# Refining a nanobody against an acyl carrier protein

The target is an acyl carrier protein from Eubacteriales: MALLQLTCNIYGIRMNTVDERLKTIILSTMRIGIDLEDIEEETDLINDLLFDSIQVLRLISRIEEEFAITIENEDSLVELVQNYGLLKGFIEKTVTGDSRC

The starting nanobody, numbered sequentially along its chain, is: QVQLVESGGGLVQAGGSLRLSCAASGFTFSSNVMAWYRQAPGKEREWVAAIGPRLGVTRYADSVKGRFTISRDNAKNTVYLQMNSLKPEDTAVYYCNVRITLGPGRYEHYWGQGTQVTVSA

The two are predicted to dock like this:
């Protein structure tokens, strides 16, 4: 297919996954030189990537905007930011009934 | 038993440089966040820099950004603090720190004895 650079589902082409979108948000929130591939399922945003409380708040805000969900009051928020796979799974589960794009 | 031993402190003139070292033992060095803190006379201990275990991500207090560099050598179980463009306000006892996780959101900090850095005007 020759439809280049269209990441939205407007033309029925493959959408960016939650994984790809979430990693992009994480890297845009932090100011260090790592690649998307460096973020793994077990990555701890606090312990491995050294997010501080301001960066966590910014990350949460960007995730809420991107995926049209609410996380801020989630009881397990600390656990979610300390395990990338759990954060991704939470987002995937939460957006299943709310398609965007 | 966790042990952290700092070295490399001393007296230096403003604008000078020093490199601190911290030799670590008694824990899995390559799996833990290492950090430097400092305490000036009559002040609270303050965080200076941290370095993550797996990706080597670094963070710095605003007062030292661009002047200080934290690094680690996992083969030698050693963390370093390269301090350039030193100012009199950098005068403090510098402490090495390891943050060991006890579970989600739960940490325990271990400290060395500290090394004195004195920057004269």
């Amino acid at each position: 297919m020759a439809l280049l650079q269209l990441t939205c589902n407007i033309y029925g082409i493959r959408m960016n996954t939650v994984d790809e979108r979430l990693k992009t948000i994480i890297l845009s929130t932090m100011r260090i030189g790592i690649d998307l591939e460096d973020i793994e399922e077990e990555t701890d945003l606090i312990n491995d990537l050294l997010f501080d409380s301001i960066q966590v708040l910014r990350l949460i805000s960007r995730i809420e905007e991107e995926f049209a969900i609410t996380i801020e009051n989630e009881d397990s928020l600390v656990e979610l930011v300390q395990n990338y796979g759990l954060l991704k799974g939470f987002i995937e589960k939460t957006v299943t009934g709310d398609s965007r794009c | 038993q966790v042990q952290l031993v700092e070295s490399g402190g001393g007296l230096v003139q403003a604008g000078g440089s020093l490199r601190l070292s911290c030799a670590a033992s008694g824990f899995t060095f390559s799996s833990n966040v290492m950090a430097w803190y400092r305490q000036a006379p009559g002040k609270e201990r303050e965080w200076v820099a941290a370095i993550g275990p797996r990706l080597g991500v670094t963070r710095y207090a605003d007062s030292v950004k661009g002047r200080f560099t934290i690094s680690r050598d996992n083969a030698k179980n050693t963390v370093y603090l390269q301090m350039n463009s030193l100012k009199p306000e950098d005068t403090a006892v510098y402490y090495c720190n390891v943050r060991i996780t006890l579970g989600p959101g739960r940490y325990e900090h271990y400290w060395g004895q500290g090394t004195q850095v004195t920057v004269s005007a």

All structures and outcomes here come from computational prediction rather than measurement.

## Trial 1

What happens with S31R in CDR1 and L102I in CDR3?

Predicted affinity is essentially unchanged, and the starting design stays. Neither position makes steady contact with the target before or after, which probably explains the tolerance.

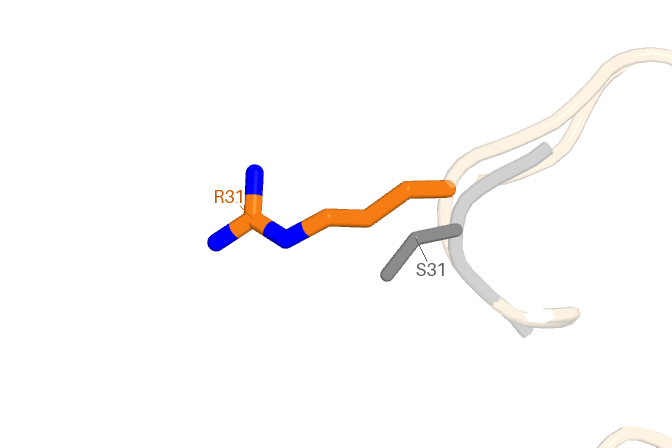
S31R has no target residue near enough to draw; close-ups show old side chains in gray, new ones in orange and target residues in blue. Only one of the repeated predictions is pictured each time, with dashes for its possible hydrogen bonds; some don't hold up in repeat predictions, and the text doesn't count them.

## Trial 2

How does R54K in CDR2 fare?

The change is computed to be neutral and is not kept. Arg54 forms salt bridges with the target's Glu42 and Asp48, whereas Lys54 pairs with Glu40, and the binder's Leu55 gains packing against target Ile34. Either positive side chain seems to find a partner on this acidic patch.

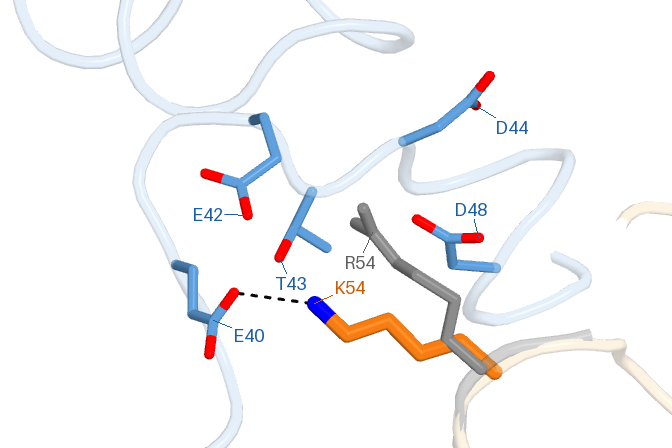
R54K beside target Glu40, Glu42 and Asp48.

## Trial 3

What do P53Y and L55Y do in CDR2?

The modelled interface deteriorates sharply, so both are dropped. Pro53 grazes the target's Asn47 and Asp48, and Leu55 rests against its Asp38. With the tyrosines, the binder cannot be placed reliably. The rings may crowd the loop, though neither can be blamed individually.

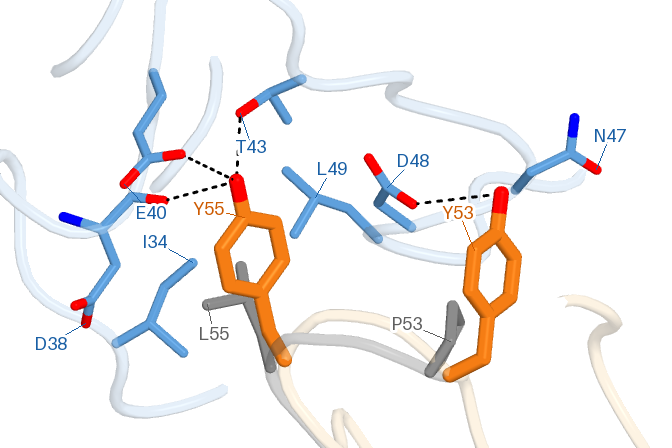
P53Y and L55Y near target Asp38, Asn47 and Asp48.

## Trial 4

What follows from V33L in CDR1 and V57M in CDR2?

Predicted affinity is much lower, and the valines stay. Val33 packs against the target's Asn47 and Leu50, and Val57 against its Ile32, Leu49 and Leu50. The variant has no dependable binding pose. Both replacements are hydrophobic but longer, suggesting limited room at one or both sites.

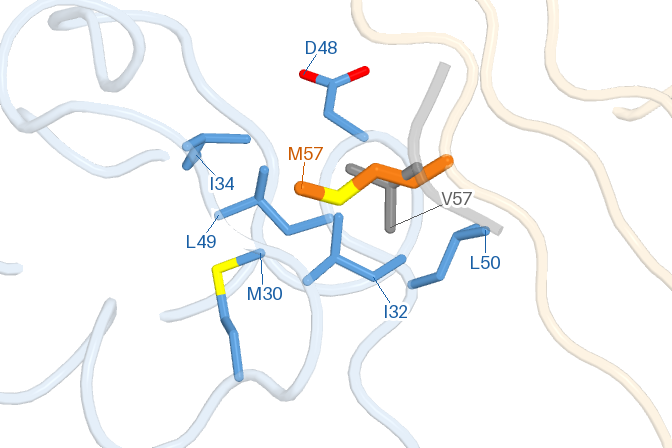
V57M near target Ile32, Leu49 and Leu50.

## Trial 5

What is the effect of R99A in CDR3?

It is computed to be unfavorable and is discarded. Arg99 hydrogen-bonds to the target's Asn47, which alanine's methyl group cannot do. The binder's placement becomes uncertain, suggesting that arginine helps anchor it.

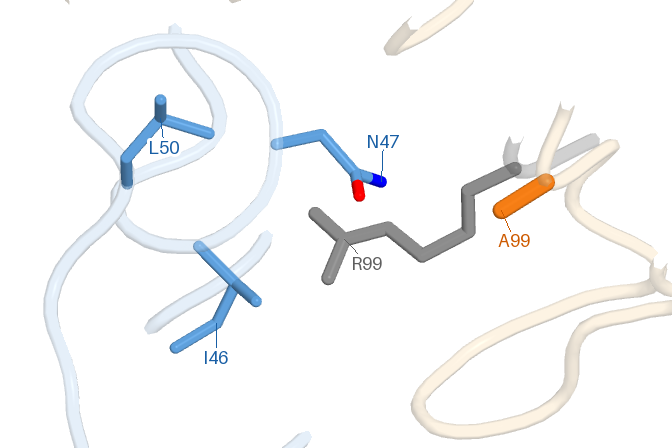
R99A beside target Ile46, Asn47 and Leu50.

## Trial 6

How do S31G in CDR1 and P104S in CDR3 turn out?

The modelled interface deteriorates, and neither is kept. Ser31 has no steady contact and Pro104 only brushes the target's Gln82, yet the variant has no reliable pose. Those contacts explain little; extra loop flexibility is one possible cause.

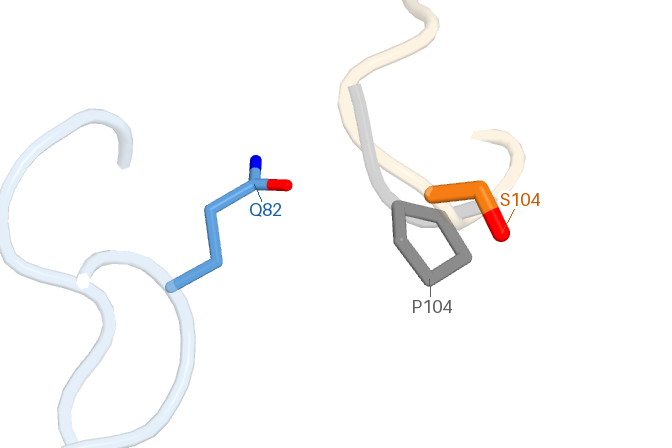
P104S near target Gln82.

## Trial 7

What does G52A do in CDR2?

Predicted affinity is higher, making this the best design so far. Gly52 only skims the target's Asn47, Asp48 and Leu50, while Ala52 packs against Asp48 and Leu50. The added methyl group appears to fill a small gap.

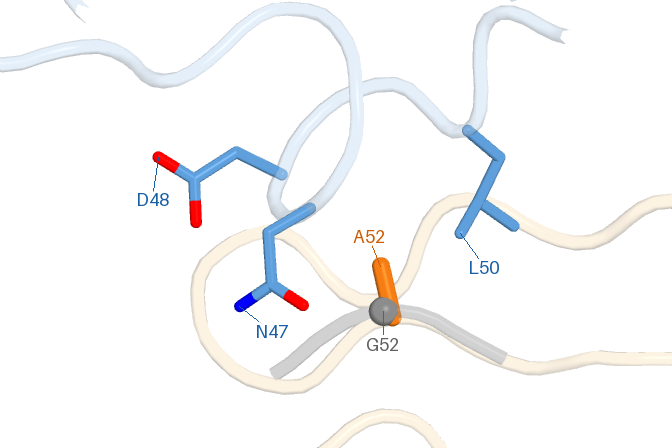
G52A beside target Asn47, Asp48 and Leu50.

## Trial 8

With Ala52 in place, how does R54N fare?

The change is computed to be unfavorable, so arginine stays. Here Arg54 forms salt bridges with the target's Glu40 and Asp48, hydrogen-bonds to Thr43 and packs on Asp48. Asn54 has only packing and a hydrogen bond with Asp48. The binder's Arg59 also loses its salt bridge to target Asp52 and hydrogen bond to Gln55. Since lysine is tolerated at 54, charge and reach probably matter.

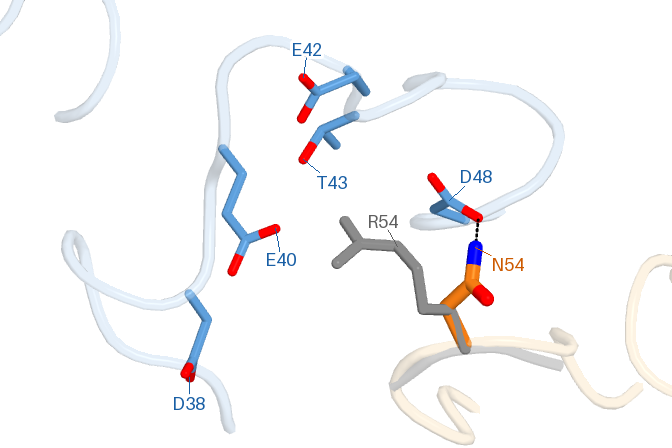
R54N near target Glu40, Thr43 and Asp48.

## Trial 9

What happens with P53L in CDR2 and Y107F in CDR3?

The modelled interface improves, and both join the best design so far. Leu53 loses proline's light contact with the target's Asn47 and Asp48. Phe107 lacks tyrosine's hydrogen bond to target Gln82 and only grazes Ile46, Asn47 and Gln82. Meanwhile, the binder's Ser31 gains a hydrogen bond to Asp48, and its Leu55 leaves Asp38. The benefit may be indirect, and neither change can be credited alone.

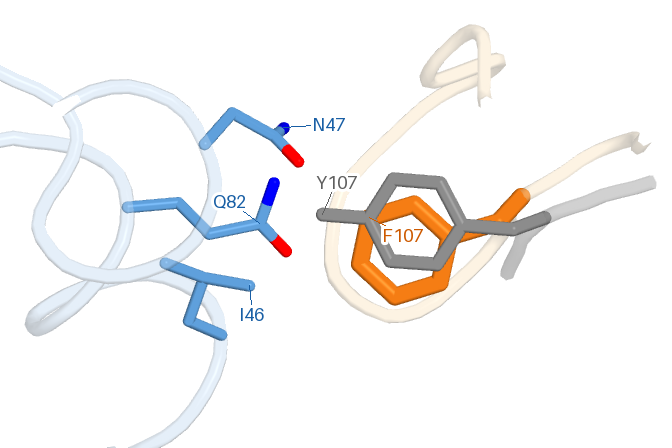
Y107F near target Ile46, Asn47 and Gln82.

## Trial 10

What comes of S31I in CDR1 with G103P in CDR3?

Predicted affinity is lower, and the pair is set aside. Isoleucine cannot make Ser31's hydrogen bond to the target's Asp48, and Pro103 loses glycine's faint contact with Gln82. The binder's Pro104 also comes off target Glu79, although its Thr101 gains a hydrogen bond to Asn47. The missing hydroxyl, a stiffer CDR3 or both could be responsible.

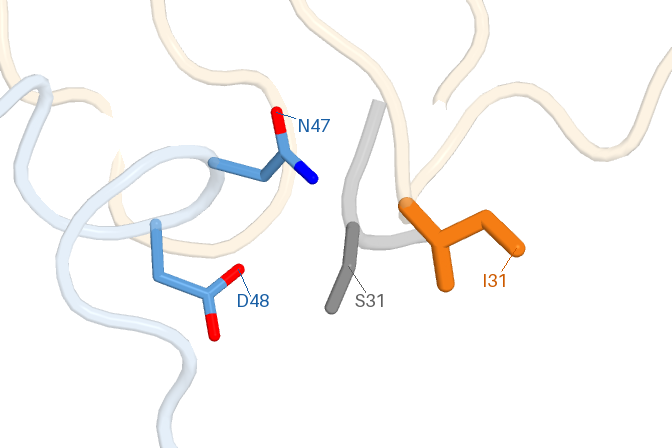
S31I near target Asn47 and Asp48.

## Trial 11

How do V57T in CDR2 and P104E in CDR3 fare?

Together they are computed to be strongly unfavorable and are dropped. Val57 packs against the target's Leu49 and Leu50, and Pro104 against its Glu79; the variant has no trustworthy pose. Threonine brings a polar group to a hydrophobic patch, while glutamate may repel Glu79. Either could explain the decline.

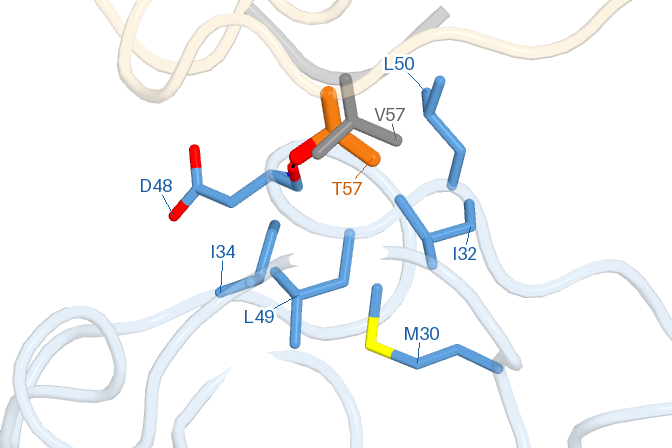
V57T near target Met30, Leu49 and Leu50.

## Trial 12

What does R106L do in CDR3?

Predicted affinity holds about level, and the change is not kept. Neither side chain steadily touches the target, so this charge seems dispensable. The binder's Thr101 gains a hydrogen bond to target Asn47 without evident benefit.

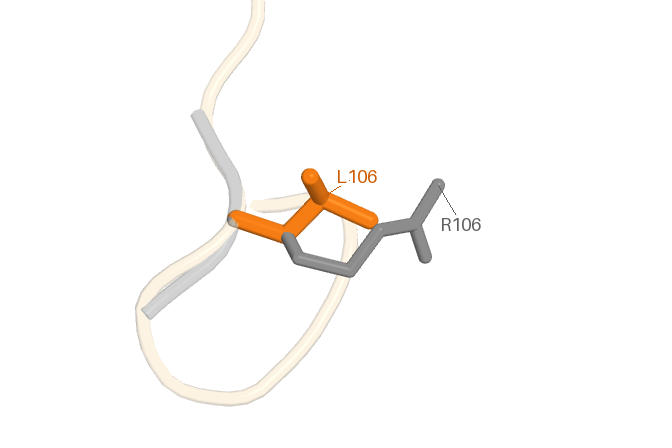
R106L, with no target residue near enough to draw.

## Trial 13

What is the result of R99D in CDR3?

The modelled interface deteriorates severely, so Arg99 remains. Its hydrogen bond to the target's Asn47 disappears, and the binder adopts a different pose in which Asp99 forms a salt bridge with target Arg62. Together with the alanine result, this suggests a need for a long hydrogen-bond donor, perhaps a positive one.

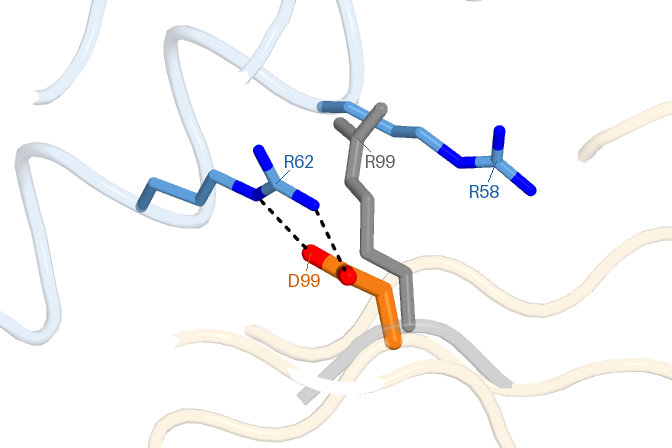
R99D near target Arg58 and Arg62, with the earlier binder superimposed on the new pose.

## Trial 14

How does V33Q in CDR1 turn out?

Predicted affinity is lower, and valine is retained. Gln33 still packs against the target's Asn47 and Leu50 and adds a hydrogen bond to the backbone of Ile46, but the binder's Ser31 loses its bond to Asp48. As leucine may have done, the longer side chain possibly disturbs a snug fit.

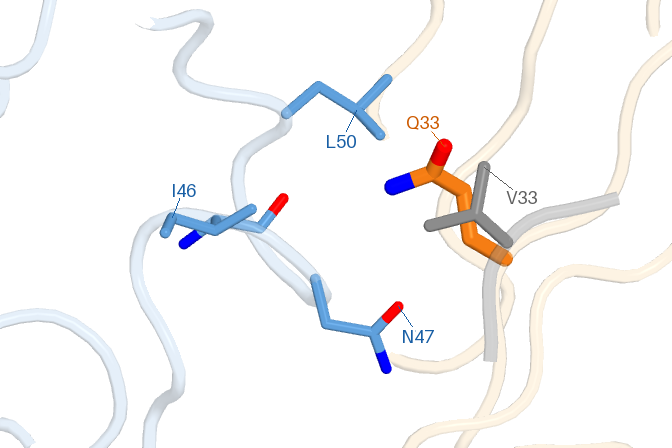
V33Q beside target Ile46, Asn47 and Leu50.

## Trial 15

What happens when R54K accompanies V57R in CDR2?

The pair is computed to be highly unfavorable and is discarded. Lys54 still packs on the target's Asp48 but trades arginine's salt bridge there for a hydrogen bond to Glu42's backbone. Arg57 abandons valine's packing on Leu49 and Leu50 to pair with Asp38.

The pose shifts, and despite new contacts elsewhere, the binder's Ser31, Pro104 and Gly105 lose target Asp48, Glu79 and Gln82, respectively. Since R54K alone is neutral in the starting design, V57R is the likelier cause.

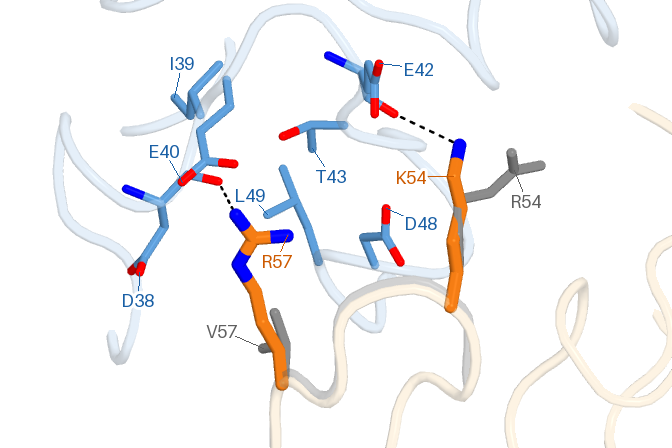
R54K and V57R near target Asp38, Glu42 and Asp48, with the earlier binder superimposed on the new pose.

## Trial 16

What about R54K in CDR2 with L102I in CDR3?

Predicted affinity is higher, and this becomes the best design so far. Lys54 keeps the packing on the target's Asp48 while the salt bridge moves from Asp48 to Glu42. Ile102, like leucine, has no steady contact. The binder's Thr101 gains a hydrogen bond to Asn47, but that also appears in variants that do not improve. Both changes occur in earlier neutral trials, so the gain may depend on their combination or on the intervening changes.

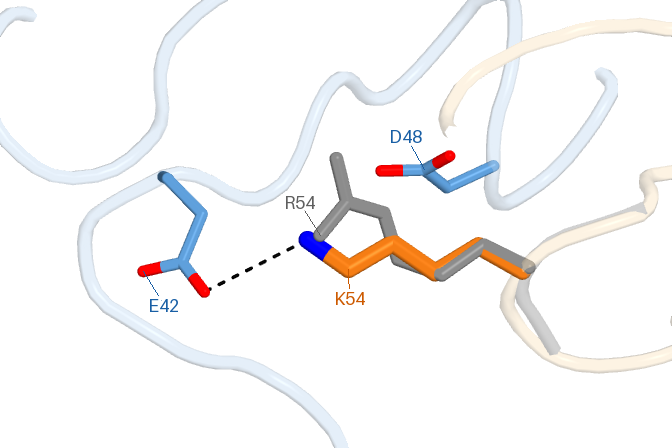
R54K beside target Glu42 and Asp48.

## Trial 17

How does F107K in CDR3 fare?

The modelled interface deteriorates greatly, and phenylalanine stays. Phe107 only lightly touches the target's Ile46, Asn47 and Gln82, yet lysine leaves the binder without a reliable pose. Because tyrosine also supports the interface, an aromatic ring may help shape the loop.

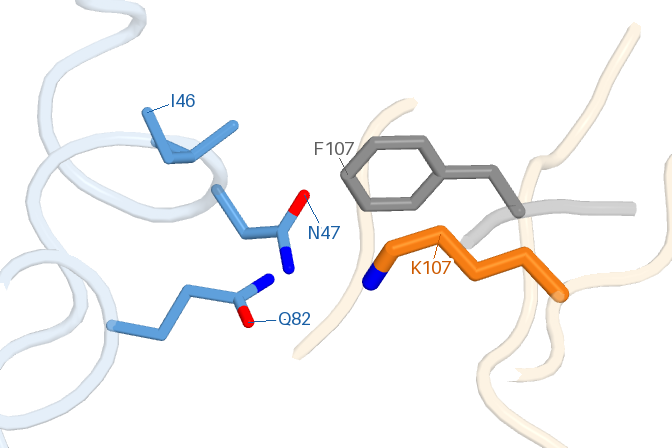
F107K near target Ile46, Asn47 and Gln82.

## What the target wants from a binder

The best design overall carries G52A, P53L, R54K, L102I and Y107F: QVQLVESGGGLVQAGGSLRLSCAASGFTFSSNVMAWYRQAPGKEREWVAAIALKLGVTRYADSVKGRFTISRDNAKNTVYLQMNSLKPEDTAVYYCNVRITIGPGRFEHYWGQGTQVTVSA

Its predicted affinity is much higher than the starting design's, though the modelled interface is only moderately certain.

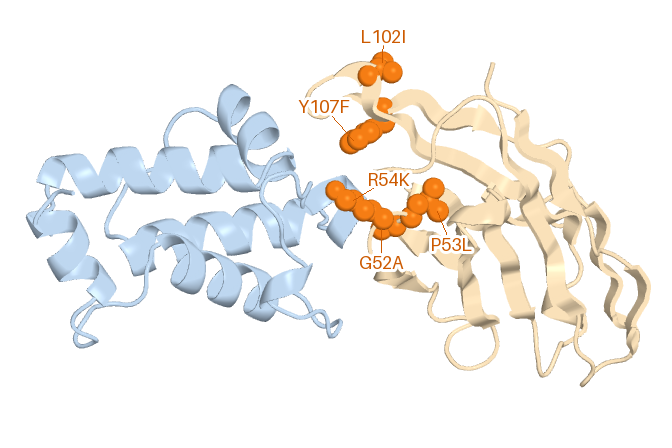
The final complex, with the target in pale blue, the binder in pale orange and changed side chains as orange spheres.

The predictions favor compact hydrophobic side chains around the target's Leu50. The binder's Val33 and Ala52 pack there, as does Val57, which also reaches target Met30 and Leu49. Binder Arg59 adds packing on Leu50 and a hydrogen bond to Gln55.

Nearby, the predictions favor a long, positive side chain at binder position 54, facing target Glu42 and Asp48. Hydrogen-bond donors complete this region, with binder Ser31 engaging Asp48, and Arg99 and Thr101 engaging Asn47. Farther along CDR3, Pro104 rests on target Glu79, Gly105's backbone bonds to Gln82, and an aromatic residue seems preferred at 107.

The predictions argue against asparagine at 54, alanine or aspartate at 99, glutamine at 33 and lysine at 107. Replacing Val57 or Pro104, or putting tyrosines at 53 and 55, also looks risky, although that evidence comes only from paired changes.